The target is the LON peptidase substrate-binding domain-containing protein from Nitrobacteraceae, possibly a single domain of it.

Target sequence: MPINAEYRGPGDLPEVIPVFPLPGALLLPRGQMPLNIFEPRYLSLVDDSLRDGHRLIGMIQPDFSHSRDEAKPALFRVGCVGRITQLAEAGDGRYILELTGISRFKVIEELTVLTAYRQCKVDYFPYLDDFTARK

Starting minibinder sequence: SVEERLKEALEQVFDFLKELAKESGKEEYSKEDFPQVIEIYFFLLALKSIGVSEEDFEKIVKVEEKKYSGNPLILNILQQMASIVLND

Here is the predicted structure of the unmutated complex.
């Protein structure tokens, strides 16, 4: 149970995480979600996560009804962070990966960043029970 | 128990749906607006209680996914809750 031992509370997760806005993709704590990563910005997210990051991706819903820029939609303020628990590189440099959900979060703020992918400061404390979902 | 884990997942799904509805400006939220979520809960509970192999579980869930092919959110909920049962 290595993920359970690593993530016992909000203090075991970073306050700032990269986010992946994907319509209809709702990650749950303990849930497993396969992703096929082919877009350059998200290839960079994965590369950065493997090199210098925490191997964590925040799954979040885009809110097109309140967005003024379809290329950068508004974000709903609830999401779930997952750990990359499996990863395979396809022959053309794409990734096939699996996220395992850890905890839900609320977005505190979206950061201004130089990366092509978005990053958010998040709060895990509304969902403390997600860390005890193993009982 | 599988039932306890499914109940937790069910509540997490409804909490997500409640938050999404609230942020979309919908003042009213009802579990009756998402009868498919309750259907999924009972489907997975029954399937696990039968005791099929992991391989057969995955195959049966794959067939059930066709029922929700026109609703990406509900399909995703089925997949997420099924993965939680498999990890038990």
């Amino acid at each position: 149970m290595p993920i359970n031992a690593e993530y016992r509370g909000p203090g075991d997760l970073p306050e700032v995480i990269p986010v992946f806005p994907l319509p209809g993709a709702l990650l749950l704590p303990r849930g497993q979600m396969p992703l096929n990563i082919f877009e350059p910005r998200y290839l960079s997210l994965v590369d950065d996560s493997l090199r210098d990051g925490h191997r964590l991706i925040g799954m979040i819903q885009p809110d097109f009804s309140h967005s003024r820029d379809e290329a950068k939609p508004a974000l709903f303020r609830v999401g779930c962070v997952g750990r990359i628990t499996q990863l395979a590189e396809a022959g053309d440099g794409r990734y096939i990966l699996e996220l395992t959900g850890i905890s839900r979060f609320k977005v505190i703020e979206e950061l201004t960043v130089l990366t092509a992918y978005r990053q958010c400061k998040v709060d895990y404390f509304p969902y403390l029970d997600d860390f005890t979902a193993r009982k | 128990s599988v039932e306890e884990r499914l109940k937790e997942a069910l509540e997490q799904v409804f909490d997500f749906l409640k938050e999404l509805a609230k942020e979309s400006g919908k003042e009213e939220y009802s579990k009756e607006d998402f009868p498919q979520v309750i259907e999924i809960y009972f489907f997975l509970l029954a399937l696990k209680s039968i005791g099929v192999s992991e391989e057969d579980f995955e195959k049966i869930v794959k067939v059930e996914e066709k029922k929700y092919s026109g609703n990406p959110l509900i399909l995703n909920i089925l997949q997420q809750m099924a993965s939680i049962v498999l990890n038990d």

All structures and effects described here come from computational prediction, and real binding may differ.

## Mutant 1: Glu23→Leu

Glu23→Leu, in the binder's first helix, is predicted to impair binding. Glutamate lies against target Phe76 and Arg77 and hydrogen-bonds to the Arg77 backbone. Leucine keeps Phe76 but trades Arg77 for Asp63 and a backbone hydrogen bond to Ser65. A hydrophobic side chain may sit poorly beside this polar target loop. The starting design is retained.

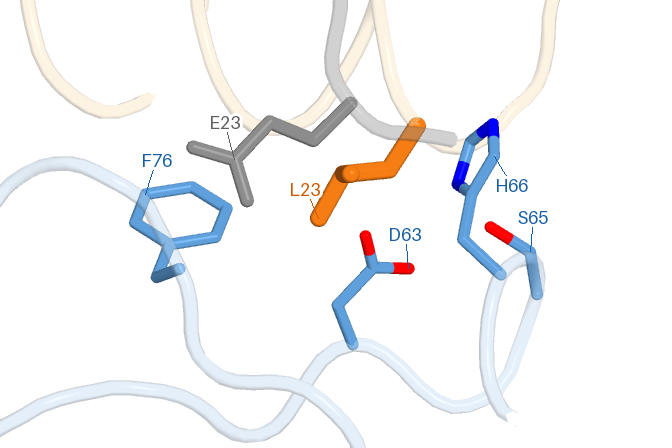
Glu23→Leu near target Asp63, Ser65, His66 and Phe76, with the old binder overlaid on the new pose, the old side chain gray, the new one orange and target residues blue. Dashes in these pictures mark polar contacts in a single prediction; the discussion ignores those that don't recur across predictions.

## Mutant 2: Gln12→Asp, Ser24→Leu, Asn87→Thr

With Gln12→Asp, Ser24→Leu and Asn87→Thr, the predicted effect is strongly negative. Gln12 rests against target Pro29 and Arg104 and hydrogen-bonds to Asp130. Aspartate forms salt bridges with Arg104 and Arg134, but brings a like charge close to Asp130, while binder Asp15 loses its own bridge to Arg104. Leu24 makes firmer contact with target Phe76, whereas Thr87, in the fourth helix, lacks asparagine's hydrogen bonds to target Arg30 and Gln32. The individual effects cannot be separated, and none of the substitutions is kept.

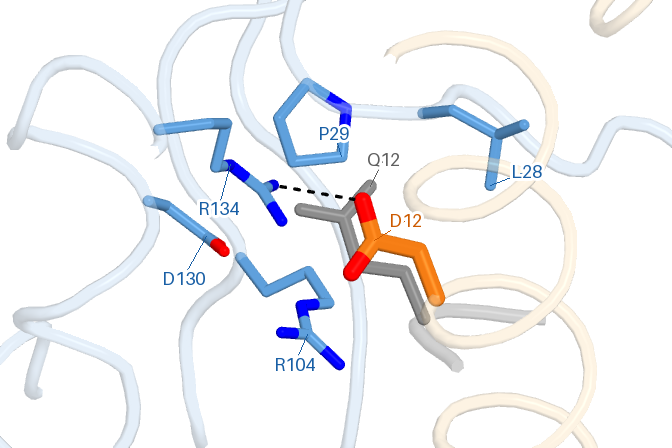
Gln12→Asp with target Pro29, Arg104, Asp130 and Arg134.

## Mutant 3: Leu20→Ile, Gln80→Val, Asn87→Asp

The mutant combining Leu20→Ile, Gln80→Val and Asn87→Asp is predicted to bind much worse. Gln80 hydrogen-bonds to the backbone of target Leu28 and Gln32. Valine, short and nonpolar, can only touch Leu28. Ile20 keeps target Phe76 but loses Gln61, and Asp87 merely grazes Arg30 and Gln32. The lost hydrogen bonds along the fourth helix are a plausible cause, though no substitution is isolated.

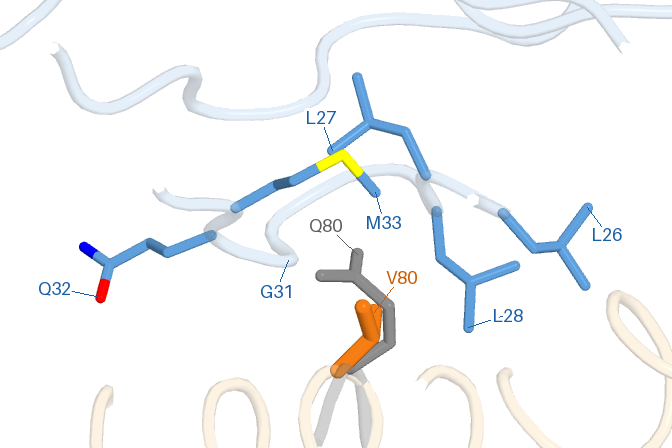
Gln80→Val with target Leu27, Leu28, Gly31 and Gln32.

## Mutant 4: Glu23→Gln

Glu23→Gln leaves predicted binding essentially unchanged. The amide preserves glutamate's contacts with target Phe76 and Arg77 and adds hydrogen bonds to Asp63 and the Leu75 backbone. Elsewhere, binder Arg5, Glu8 and Asn87 lose interactions with target Arg30, which may offset the gain. The negative charge appears dispensable here, but the starting design remains the best design so far.

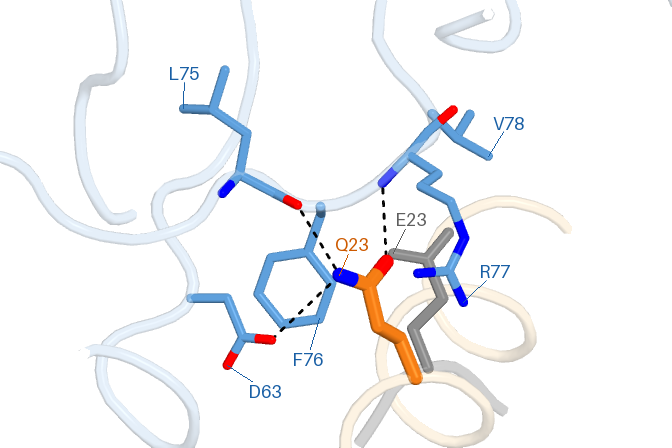
Glu23→Gln with target Asp63, Leu75, Phe76 and Arg77.

## Mutant 5: Glu23→Gly

The predicted effect of Glu23→Gly is neutral. Glycine gives up the hydrogen bond to target Arg77 and only brushes Phe76 and the loop around Ser65. Glutamate's contacts therefore seem to contribute little, and the penalty for leucine more likely reflects what it introduces than what it removes. Glu23 stays.

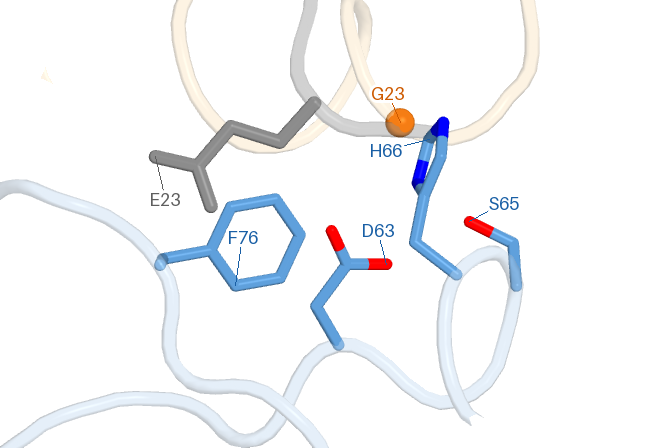
Glu23→Gly near target Asp63, Ser65, His66 and Phe76, with the old binder overlaid on the new pose.

## Mutant 6: Glu4→Asn

Near the start of the first helix, Glu4→Asn is predicted to improve binding. Glutamate has no lasting contact with the target, whereas asparagine lies against the terminal Lys135 and hydrogen-bonds to its backbone. A neutral amide may suit the end of the target chain better than a carboxylate does. Although binder Glu8 loses its salt bridge to target Arg30, this mutant becomes the best design so far.

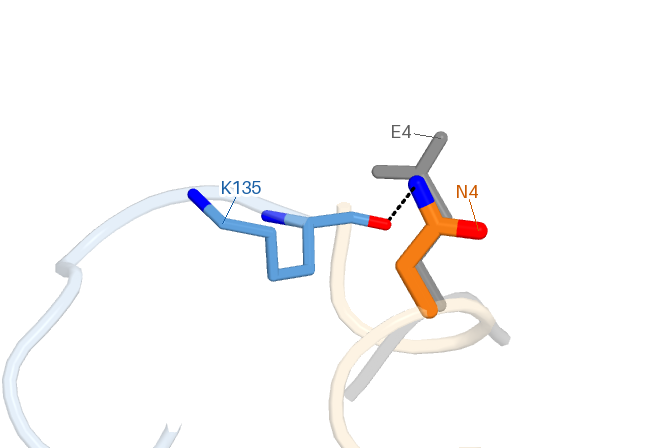
Glu4→Asn with target Lys135.

## Mutant 7: Phe16→Ile

A design carrying Phe16→Ile is predicted to bind better. In the middle of the first helix, phenylalanine contacts target Leu26 and Val78. Isoleucine keeps Leu26 and meets Arg104 in place of Val78, and binder Glu19 recovers a salt bridge to target Lys106 that is present in the starting design. A smaller aliphatic side chain may let the helix settle more comfortably on this largely hydrophobic patch. Ile16 is carried forward with Asn4.

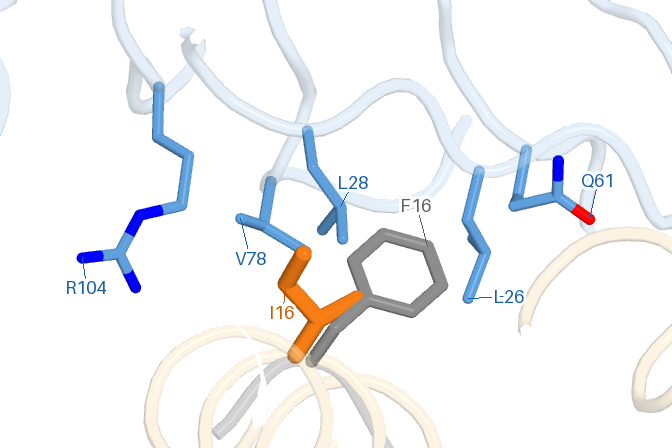
Phe16→Ile with target Leu26, Leu28, Val78 and Arg104.

## Mutant 8: Asn4→His, Arg5→Leu, Ile16→Arg

Together, Asn4→His, Arg5→Leu and Ile16→Arg are predicted to impair binding severely. Neither residue at position 4 holds a stable contact in this comparison, and Leu5 moves from target Arg30 to Arg134. Arg16 retains isoleucine's contacts and adds a hydrogen bond to the backbone of target Leu27, but places a positive charge between Leu26 and Arg104. That is a likely liability, though it is not tested alone. The bridge from binder Glu19 to target Lys106 also disappears, and the mutant is set aside.

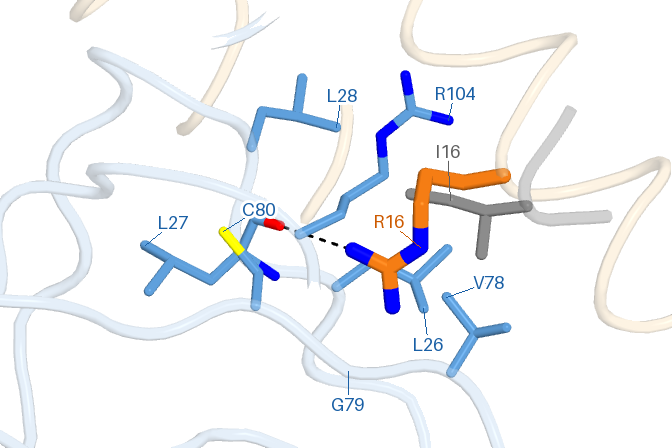
Ile16→Arg with target Leu26, Leu27, Val78 and Arg104.

## Mutant 9: Ile16→Tyr

For Ile16→Tyr, the predicted effect is negative. Tyrosine touches target Leu26 and Arg104 as isoleucine does, extends to Leu28, Val78 and Gly79, and hydrogen-bonds to the Cys80 backbone. These added contacts do not explain the result. Since phenylalanine also trails isoleucine, the site may accommodate an aromatic ring only at some cost. Ile16 remains.

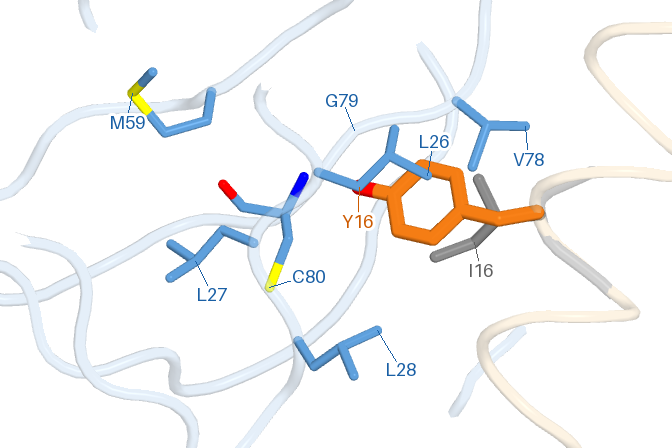
Ile16→Tyr with target Leu26, Leu28, Val78, Gly79 and Cys80.

## Mutant 10: Asp15→Met

Asp15→Met is predicted to make binding far worse. Aspartate forms a salt bridge with target Arg104, which the uncharged methionine hardly reaches. One helical turn along, binder Glu19 also loses its bridge to target Lys106. The result suggests that pairing with these basic strand residues helps hold the first helix in place, and Asp15 is retained.

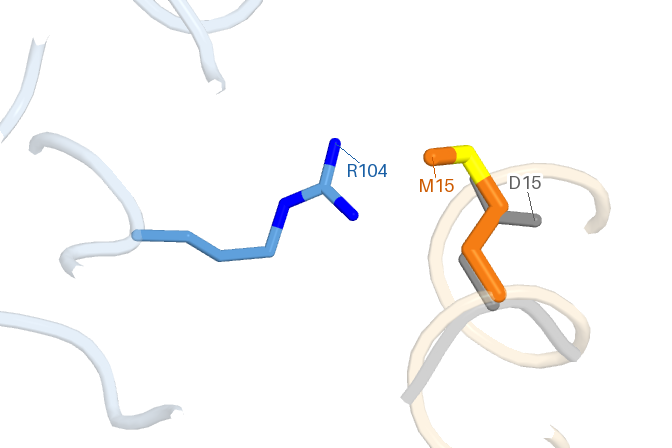
Asp15→Met with target Arg104.

## Mutant 11: Arg5→Gln, Lys7→Leu, Glu8→Gln

The combination of Arg5→Gln, Lys7→Leu and Glu8→Gln is predicted to improve binding. Arg5 sits close to the like charge of target Arg30, while Gln5 rests on Ala133 instead. Glu8 only skims Ala133, but Gln8 hydrogen-bonds to Arg30 and to the backbone of Asp129, Thr132 and Arg134. Leu7, like the lysine before it, has little contact with the target.

Binder Asn4 also regains its hold on target Lys135, and Glu11 forms a salt bridge with Arg134. Relief of repulsion and a closer fit to the target's tail could both contribute, so the gain belongs to the set. This is now the best design so far.

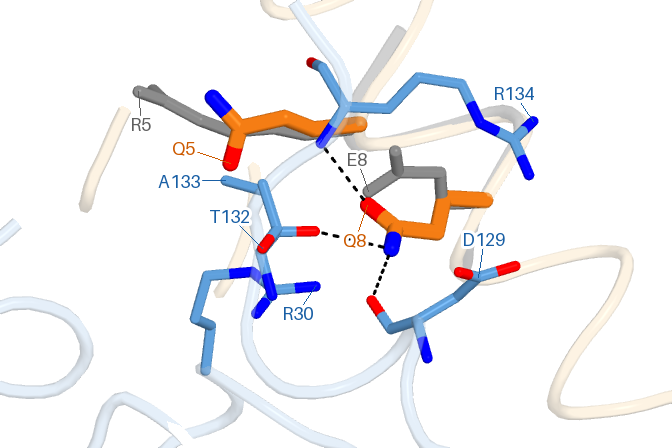
Glu8→Gln and Arg5→Gln with target Arg30, Asp129, Thr132, Ala133 and Arg134.

## Mutant 12: Gln5→Asn, Gln12→Asn, Leu73→Ala

Shortening side chains through Gln5→Asn, Gln12→Asn and Leu73→Ala has a large negative predicted effect. Asn5 leaves target Ala133 for a hydrogen bond to the Arg134 backbone, a bond that binder Gln8 loses. Asn12 hydrogen-bonds to target Arg104 but no longer reaches Pro29 or Asp130. Ala73 keeps little of leucine's contact with target Gly24 and Leu26, and binder Ile16 also parts from Leu26. Reduced reach on both helices may be responsible, and none of these substitutions is kept.

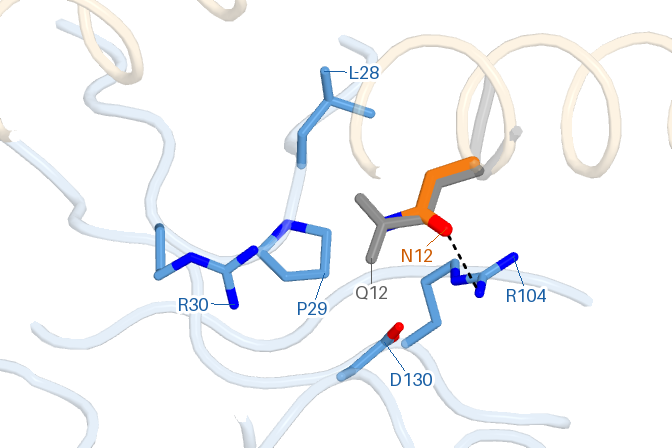
Gln12→Asn with target Pro29, Arg104 and Asp130.

## Mutant 13: Asn76→Ser

Asn76→Ser, in the fourth helix, makes no appreciable difference to predicted binding. Asparagine lies along target Gly24, Ala25 and Leu26 and hydrogen-bonds to the Leu26 backbone. Serine loses the surface contact but keeps the bond, suggesting that a small polar group is enough. The best design so far keeps Asn76.

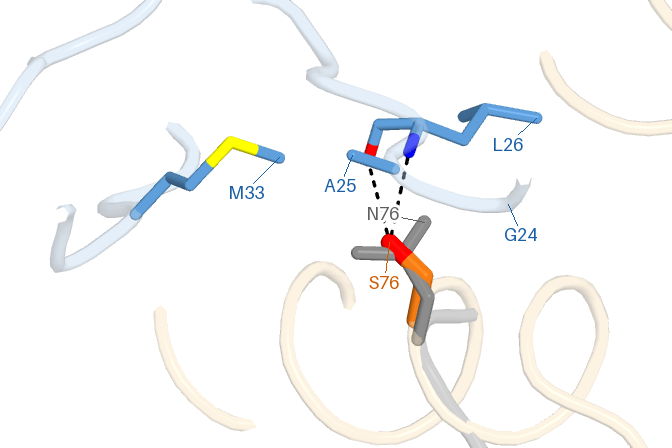
Asn76→Ser with target Gly24, Ala25 and Leu26.

## Mutant 14: Glu23→Lys, Asn76→Ser, Gln80→Leu

With Glu23→Lys, Asn76→Ser and Gln80→Leu, the binder is predicted to bind far worse. It cannot be placed reliably on the target, so its new contacts are unknown. Because Ser76 is tolerated alone, suspicion falls on the other substitutions or on the combination. Lys23 would put a positive charge near target Arg77, and Leu80 cannot make glutamine's hydrogen bonds to the backbone of target Leu28 and Gln32. The mutant is dropped.

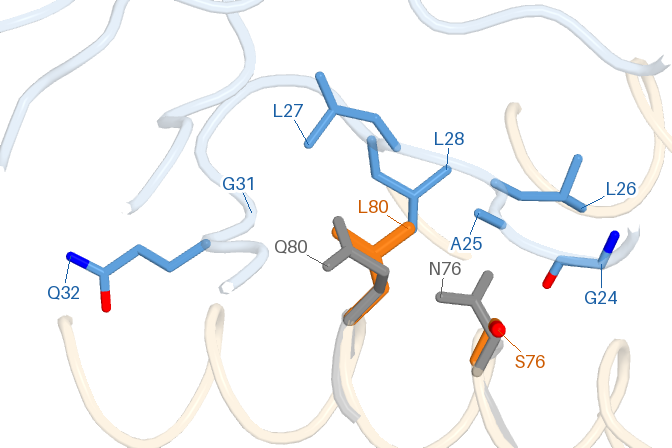
Gln80→Leu and Asn76→Ser, overlaid on the earlier design's pose, with target Gly24, Leu26, Leu28 and Gln32.

## Mutant 15: Gln12→Tyr

Gln12→Tyr is predicted to impair binding sharply. Tyrosine keeps contact with target Pro29 and Arg104, adds Leu28 and hydrogen-bonds to Arg30, but touches Asp130 without glutamine's hydrogen bond. The bridge from binder Glu19 to target Lys106 is also lost. Every replacement tried at position 12 forfeits the bond to Asp130, so glutamine's length and amide may both matter, although only tyrosine is tested alone. Gln12 stays.

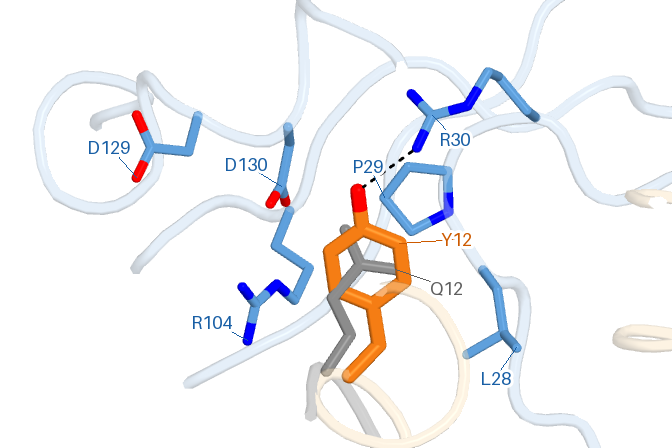
Gln12→Tyr with target Leu28, Pro29, Arg30, Arg104 and Asp130.

## Mutant 16: Ile77→Asp

The predicted effect of Ile77→Asp is strongly negative. Isoleucine, in the fourth helix, rests against target Leu26, and with aspartate no dependable arrangement of the complex emerges. A carboxylate beside this hydrophobic residue would probably be costly to strip of water, and it might also disturb the binder's own fold. Ile77 is retained.

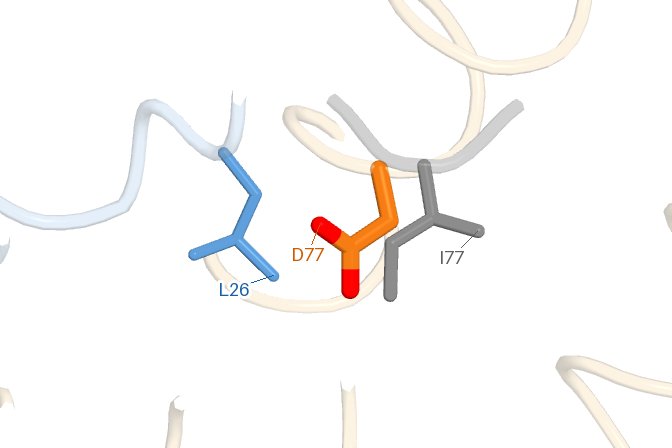
Ile77→Asp, overlaid on the earlier design's pose, with target Leu26.

## The final design

The best design overall is mutant 11, which carries Glu4→Asn, Arg5→Gln, Lys7→Leu, Glu8→Gln and Phe16→Ile. It is predicted to bind much better than the starting design, with a confidently modelled interface.

Final sequence: SVENQLLQALEQVFDILKELAKESGKEEYSKEDFPQVIEIYFFLLALKSIGVSEEDFEKIVKVEEKKYSGNPLILNILQQMASIVLND

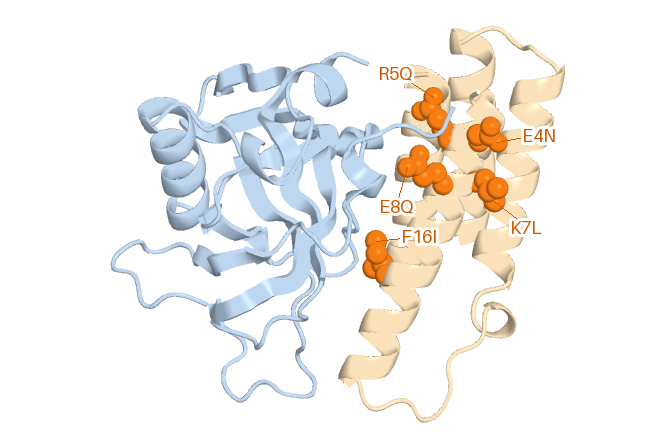
The final complex, with the target pale blue, the binder pale orange and the side chains that differ from the start as orange spheres.

## What the predictions favor

The binder's first and fourth helices carry the interface. Around target Leu26, the predictions favor aliphatic side chains, with Ile16 preferred to an aromatic ring and Ile77 to an acid. Leu73 adds to this patch. Along the first helix, they favor Gln12 reaching target Asp130 and Asp15 pairing with Arg104, with Glu19 bridging to Lys106. Neutral amides at binder positions 4, 5 and 8 suit the target's tail and Arg30, although Gln5 and Gln8 are supported only as part of a set.

On the fourth helix, Gln80 and Asn87 appear worth keeping for their hydrogen bonds to the target segment from Leu28 to Gln32, on evidence from combined substitutions. Position 76 accepts asparagine or serine, and position 23 accepts glutamate, glutamine or glycine, but disfavors leucine. The predictions argue against charge beside target Leu26, aromatic rings at binder positions 12 and 16, and removal of the acid at position 15, even when a substitution brings new contacts.